The starting design was a 73-residue helical minibinder that sat with its first and fourth helices against a loop and the neighbouring strands of its target, a helix-turn-helix domain-containing protein from Aeromonas.

Target sequence: MINAFEIDNNQAENIINIEEGYLTDVKAKEIKPAKLSETVSAFANSGGGDIYLGIEEDSRTGLRRWNGYADQEAANDVIHVLFNAHPFGNHLTFEFLSCENETGYVLHIIVKKLSTLLNLQKEKYL

Starting binder: NEEEYNFKRQAKKLYKLAKAYAKRNGSFDTEEFKGSPKYKAFAAKAKKDYDISDDDLNEMLSYIAELLQRMLQ

Computed backbone of the complex, before any changes:
Amino acid sequence: MINAFEIDNNQAENIINIEEGYLTDVKAKEIKPAKLSETVSAFANSGGGDIYLGIEEDSRTGLRRWNGYADQEAANDVIHVLFNAHPFGNHLTFEFLSCENETGYVLHIIVKKLSTLLNLQKEKYL
Amino acid sequence: NEEEYNFKRQAKKLYKLAKAYAKRNGSFDTEEFKGSPKYKAFAAKAKKDYDISDDDLNEMLSYIAELLQRMLQ
């Protein structure tokens, strides 16, 4: 079950202006699933992280805007692809974020770090 | 490149300045904002320090105004 949360304008602004870095990324909703999977995999193989899908960045100014999915079902294909991606699919949590003054739902993807024990077990049998 | 980085950095600073103006006034009009002392000081410094033209600043303000109208709704 994927929970949906309505957030206030200050919370939405903090997400729009979140500092991208080692463990945080924003992506337009139109991102191709293969490209998104690369980011998810990188986060899972490092410290984990947070990805916000539905935040556009203007290429000229670098300024961002919220432009989310029209409804929760519009994100089904990307959720399906990621949820079934081996080995990180079981390490993902999805949340929908809405805000009264913003268009559509931002999909928040919470990536849990892959366990070191799981990686060692794979190396052991190779 | 450094030129692209400076442009984006100034756009972010200008957005913060314009946002503060919009919150104080409860609205945002680009030409009214451009008449303000804070904008004029920003623009003079941007031109002097980064060779950012009035046309560049107007390009930034066009996008900034769009963002601020959504914020104020």

All structures and effects on binding described here were computed, not measured.

On binder helix 1, Phe7, Lys8 and Ala11 lay against the target's Arg60–Gly62 stretch, Tyr15 touched target Leu63, and Lys19 paired with target Glu13. On helix 4, Asp56 and Glu59 formed salt bridges with target Arg60, while Tyr63, Ile64 and Leu67 gathered around target Leu63. Each mutant was made from, and compared with, the best design so far, called the template.

The first mutant, Tyr63 to Val with Arg70 to Tyr, was predicted to boost binding. The smaller valine kept the ring's contacts with target Asp58 and Leu63 and added Thr61. Arg70 had been close to another positive charge, target Arg65. Tyr70 still packed there, presumably without the repulsion, and hydrogen-bonded to target Thr103. Both substitutions entered the template.

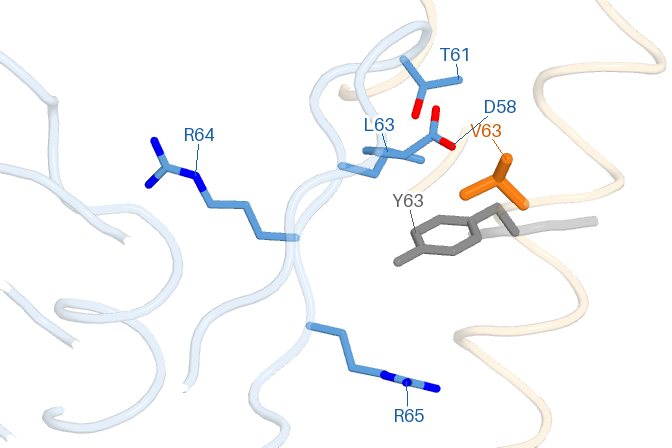
Tyr63 to Val near target Asp58, Thr61 and Leu63, with the old side chain gray, the new one orange and target residues blue. Here and below, any dashes link polar atoms that lie close in one sampled model; some don't hold up in repeat predictions, and the text doesn't count them.

With Phe7 to Gln and Lys8 to Ala, predicted binding was far weaker. Both original side chains had rested against target Arg60 and Thr61, and the mutant could not be placed reliably. Losing the ring and lysine's long chain probably stripped away much of that packing.

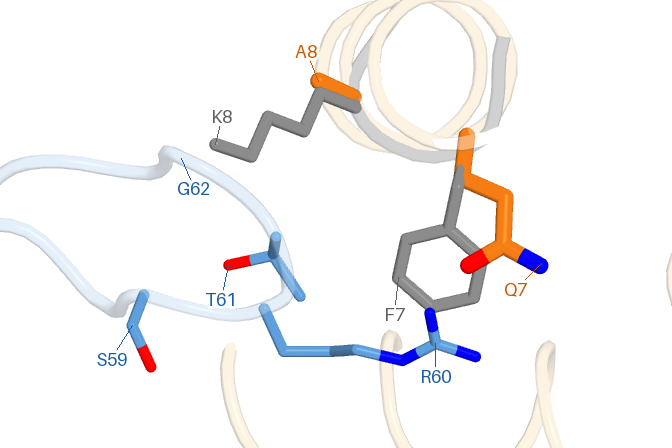
Phe7 to Gln and Lys8 to Ala, overlaid on the template's pose beside target Ser59 to Gly62.

Ala11 to Ser, Glu59 to Ala, Ala65 to Asp and Met71 to Lys together came out ahead in the prediction. Ser11 retained alanine's contact with target Thr61 and also reached Leu63. Lys71 made a salt bridge to target Glu102, where methionine had no regular partner. These gains may have outweighed the loss of Glu59's bridge to target Arg60, which alanine only grazed. Binder position 65 stayed out of steady contact. All four were kept.

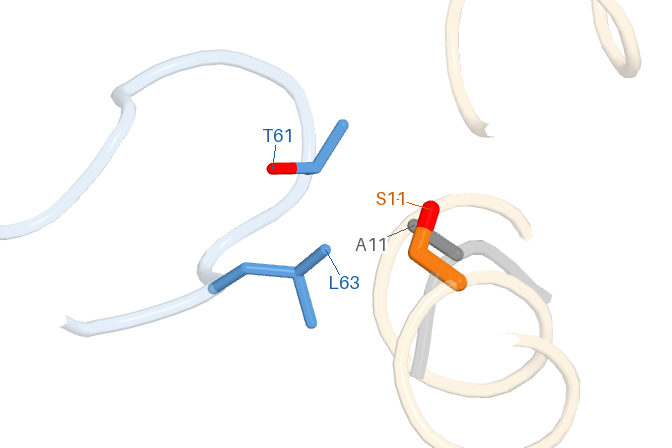
Ala11 to Ser beside target Thr61 and Leu63.

Met60 to Phe with Ile64 to Thr scored far below the new template, leaving no dependable pose. Met60 had only brushed target Thr61, while Ile64 had packed against Leu63. A rigid ring may have fitted poorly, and polar threonine offered the target's leucine less hydrophobic surface.

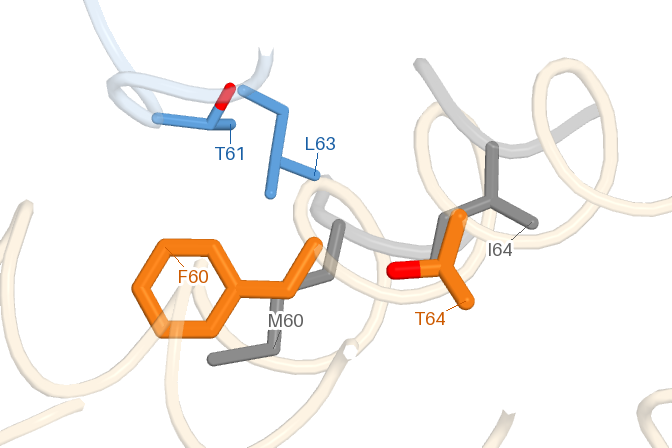
Met60 to Phe and Ile64 to Thr near target Thr61 and Leu63.

Phe7 to Arg with Asp56 to Pro was predicted to be very harmful. Neither new residue held a target contact, and target Arg60 lost its salt bridge to Asp56 along with its packing against Phe7 and Lys8. Adding a positive charge while removing a negative one probably suited this arginine badly.

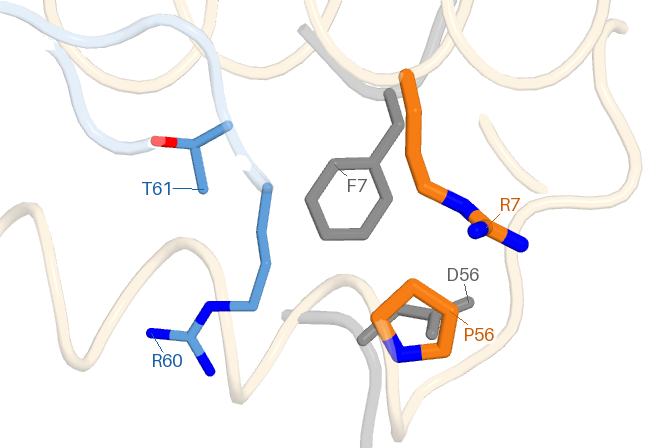
Phe7 to Arg and Asp56 to Pro near target Arg60 and Thr61.

The next mutant combined Lys8 to Asp, Ser11 to Ala, Val63 to Pro and Leu67 to Pro, and was predicted to diminish binding sharply. All four original residues had touched the target between Asp58 and Arg65, and no convincing complex remained. Proline lacks the backbone hydrogen that holds a helix together, so two could well have distorted helix 4.

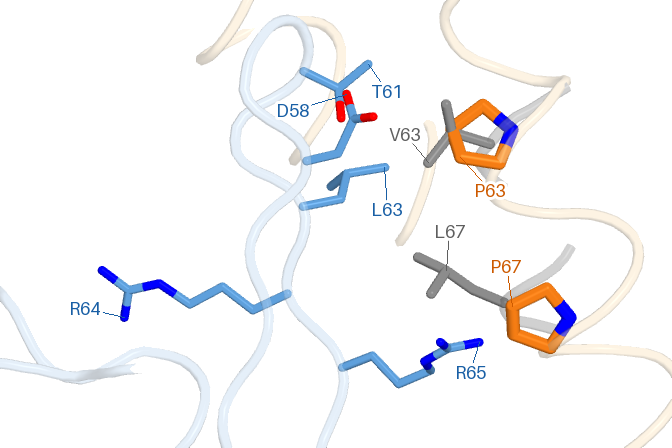
Val63 to Pro and Leu67 to Pro, overlaid on the template's pose near target Asp58, Leu63 and Arg65.

Phe7 to Asn with Leu67 to Asp came out far behind in the prediction, its placement uncertain. Phe7 had covered target Arg60 and Thr61, and Leu67 had covered Leu63 and Arg65. Short polar side chains were likely poor replacements at these packing sites, even with an acid facing an arginine.

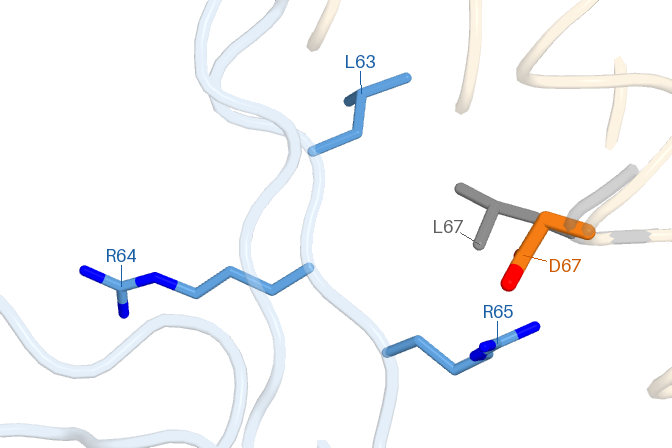
Leu67 to Asp, overlaid on the template's pose beside target Leu63 and Arg65.

Predicted binding was much weaker for Phe7 to Met with Ser11 to Thr, and no clear pose emerged. Methionine is hydrophobic but lacks the flat face that phenylalanine offered the loop. Threonine's extra methyl may also have crowded serine's spot against target Thr61 and Leu63.

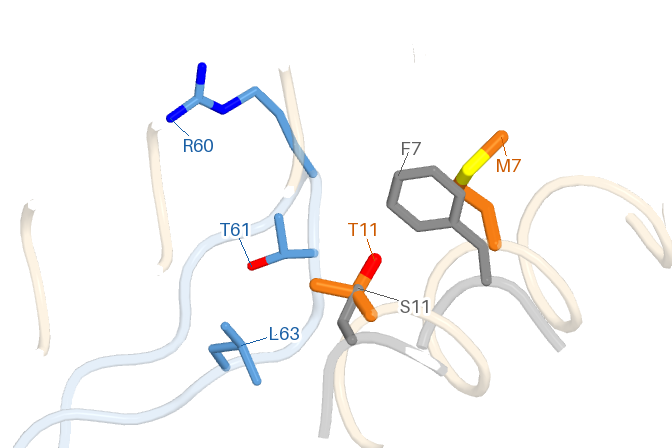
Phe7 to Met and Ser11 to Thr near target Arg60, Thr61 and Leu63.

Phe7 to Leu with Val63 to Thr scored far below the template and did not settle into a reliable position. Besides removing the ring from the loop, it put a hydroxyl where valine had met target Asp58, Thr61 and Leu63. Threonine matches valine in shape, but its polar group can be costly to bury.

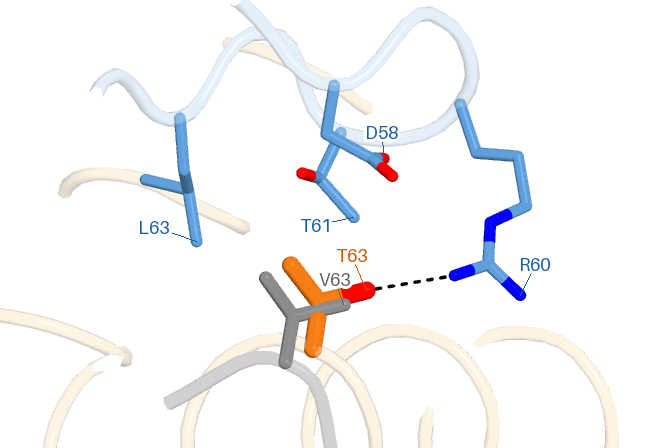
Val63 to Thr among target Asp58, Thr61 and Leu63.

Changing Phe7 to Leu, Lys12 to Val, Ile64 to Leu and Leu67 to Arg was predicted to diminish binding greatly. Lys12, Ile64 and Leu67 had all touched target Leu63. The new contacts could not be trusted, but this cluster was probably disturbed, and Arg67 risked repelling target Arg65.

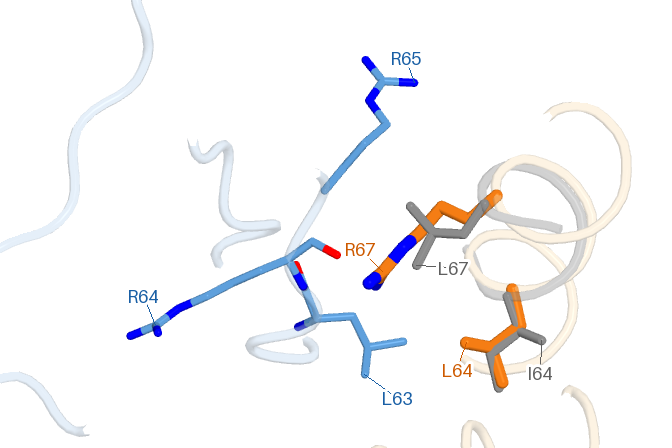
Ile64 to Leu and Leu67 to Arg, overlaid on the template's pose near target Leu63 and Arg65.

Phe7 to Gln with Lys71 to Arg fell far behind in the prediction. Arg71 preserved the salt bridge to target Glu102, whereas Gln7 lost the ring's hold on target Arg60 and Thr61. That made position 7 the likelier cause, although neither substitution was tested alone.

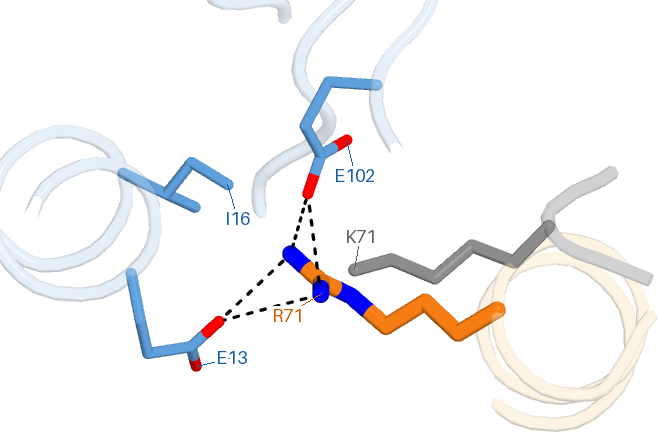
Lys71 to Arg near target Glu13, Ile16 and Glu102.

For Phe7 to Leu with Asp56 to His, predicted binding was far weaker and the pose unresolved. Both positions had engaged target Arg60, one by packing and one by charge. Histidine, usually neutral, was unlikely to replace aspartate's salt bridge.

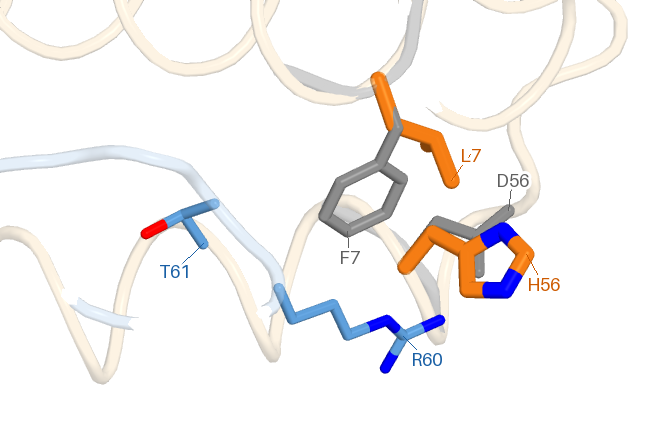
Phe7 to Leu and Asp56 to His, overlaid on the template's pose beside target Arg60 and Thr61.

Lys8 to Asn with Leu67 to Glu was predicted to be strongly harmful, and yielded no trustworthy complex. Asparagine may have been too short to lie along target Arg60 to Gly62 as lysine had, while glutamate brought a charge to a hydrophobic contact with target Leu63.

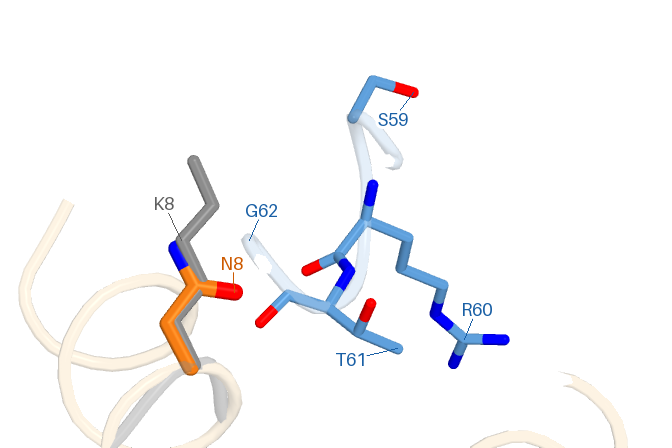
Lys8 to Asn, overlaid on the template's pose along target Ser59 to Gly62.

Tyr15 to Ile with Lys71 to Arg scored far below the template, with no well-defined placement. Arginine had earlier maintained the bridge to target Glu102, so suspicion fell more on the loss of tyrosine's ring against target Leu63.

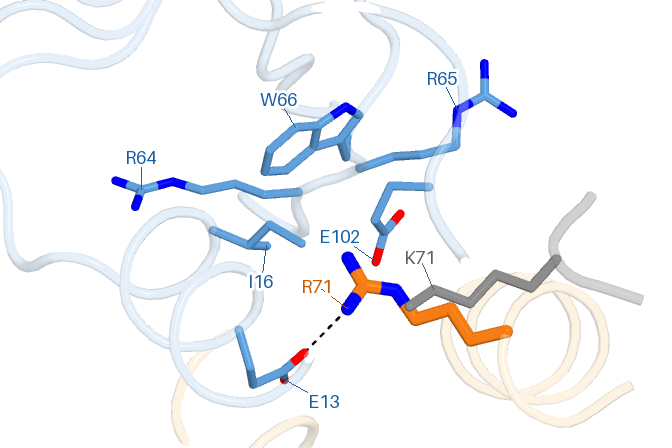
Lys71 to Arg near target Glu13, Trp66 and Glu102.

Lys19 to Leu with Leu68 to Val was predicted to be helpful. Leu19 gave up lysine's salt bridge to target Glu13, and position 68 had no lasting target contact before or after. Elsewhere, binder Tyr70 gained packing and a hydrogen bond with target Glu102, plus a hydrogen bond to the Thr103 backbone. The substituted residues' own contacts did not explain the gain, though helix 4 may have shifted subtly. Both joined the template.

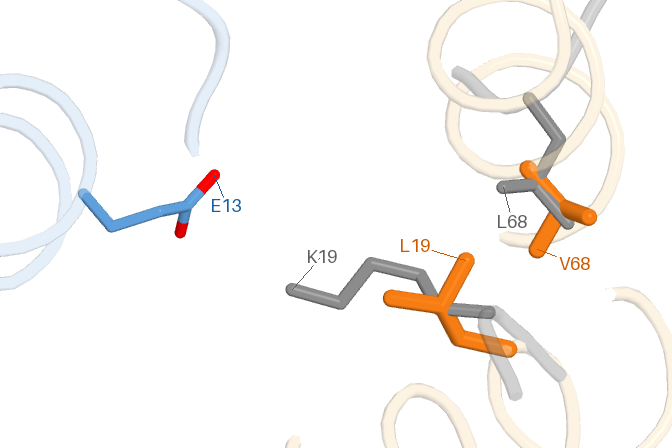
Lys19 to Leu and Leu68 to Val, shown with target Glu13.

Glu2 to Gln, Ser11 to Ala, Val63 to Tyr and Asp65 to Lys came out behind in the prediction. Binder positions 2 and 65 had no steady partners either way. The other two returned to their starting residues, with Ala11 losing target Leu63 and Tyr63 losing target Thr61. Tyr70 also stopped packing against target Glu102, suggesting a looser fit overall.

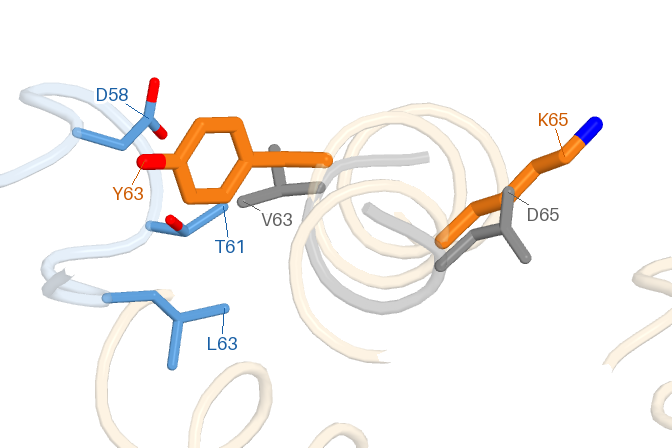
Val63 to Tyr and Asp65 to Lys, shown with target Asp58, Thr61 and Leu63.

Lys8 to Glu with Lys71 to Leu was predicted to diminish binding severely, and its pose was doubtful. Lys71 by now bridged both target Glu13 and Glu102, which uncharged leucine could not do. Glutamate may also have failed to reproduce Lys8's packing along the loop.

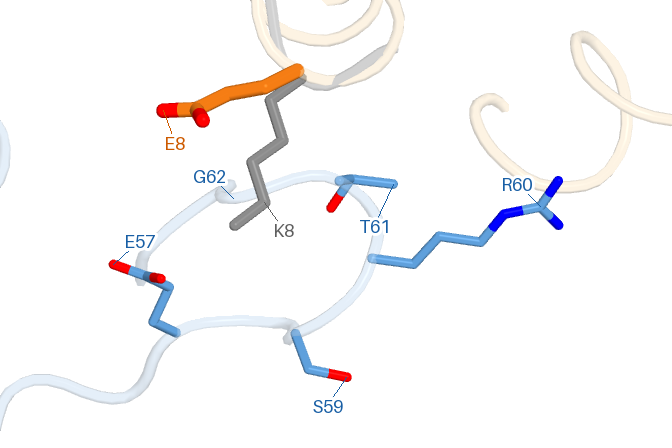
Lys8 to Glu, overlaid on the template's pose near target Glu57, Arg60 and Thr61.

Phe7 to Leu, Lys12 to Phe, Asp56 to Phe and Ile64 to Phe scored far below the template, without a credible pose. The mutant removed both the ring and the acid that had met target Arg60. It may also have crowded target Leu63, which Ile64 had packed against and Lys12 had only skimmed.

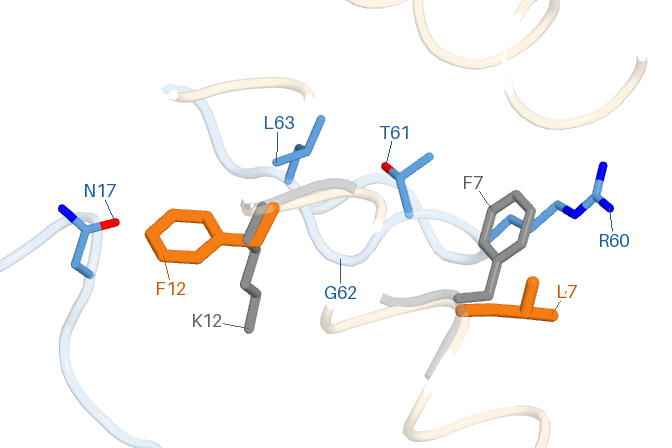
Phe7 to Leu and Lys12 to Phe, overlaid on the template's pose near target Asn17 and Arg60 to Leu63.

The best design was therefore the template completed by Lys19 to Leu and Leu68 to Val. It also carried Ala11 to Ser, Glu59 to Ala, Tyr63 to Val, Ala65 to Asp, Arg70 to Tyr and Met71 to Lys. Its interface was modelled with confidence, and its predicted binding was far stronger than the starting design's.

Final binder: NEEEYNFKRQSKKLYKLALAYAKRNGSFDTEEFKGSPKYKAFAAKAKKDYDISDDDLNAMLSVIDELVQYKLQ

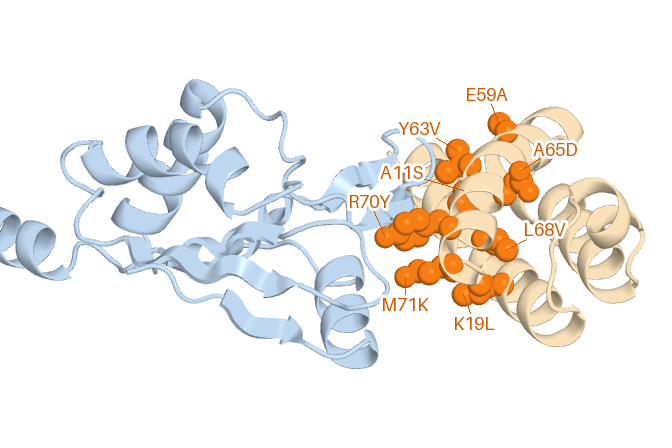
The final complex, with the target pale blue, the binder pale orange and side chains that differ from the start as orange spheres.

Against this target, the predictions favored holding Arg60 and Thr61 with a phenylalanine at binder position 7 and a lysine at 8, backed by an aspartate at 56 for the salt bridge. Around target Leu63, they favored a small Ser11, an aromatic Tyr15, and hydrophobic Val63, Ile64 and Leu67. Near the end of helix 4, they preferred a tyrosine at 70, able to pack against target Arg65 and hydrogen-bond to Glu102 and Thr103, and a lysine at 71 facing target Glu13 and Glu102.

The predictions disfavored prolines in helix 4, polar or charged replacements in its hydrophobic cluster, and new arginines facing the target's own. Every mutant that replaced Phe7, Lys8 or Leu67 scored far lower, even when leucine or methionine stood in for the ring. Because substitutions always came in groups, these preferences were inferred from recurring patterns, and no single residue's effect was isolated.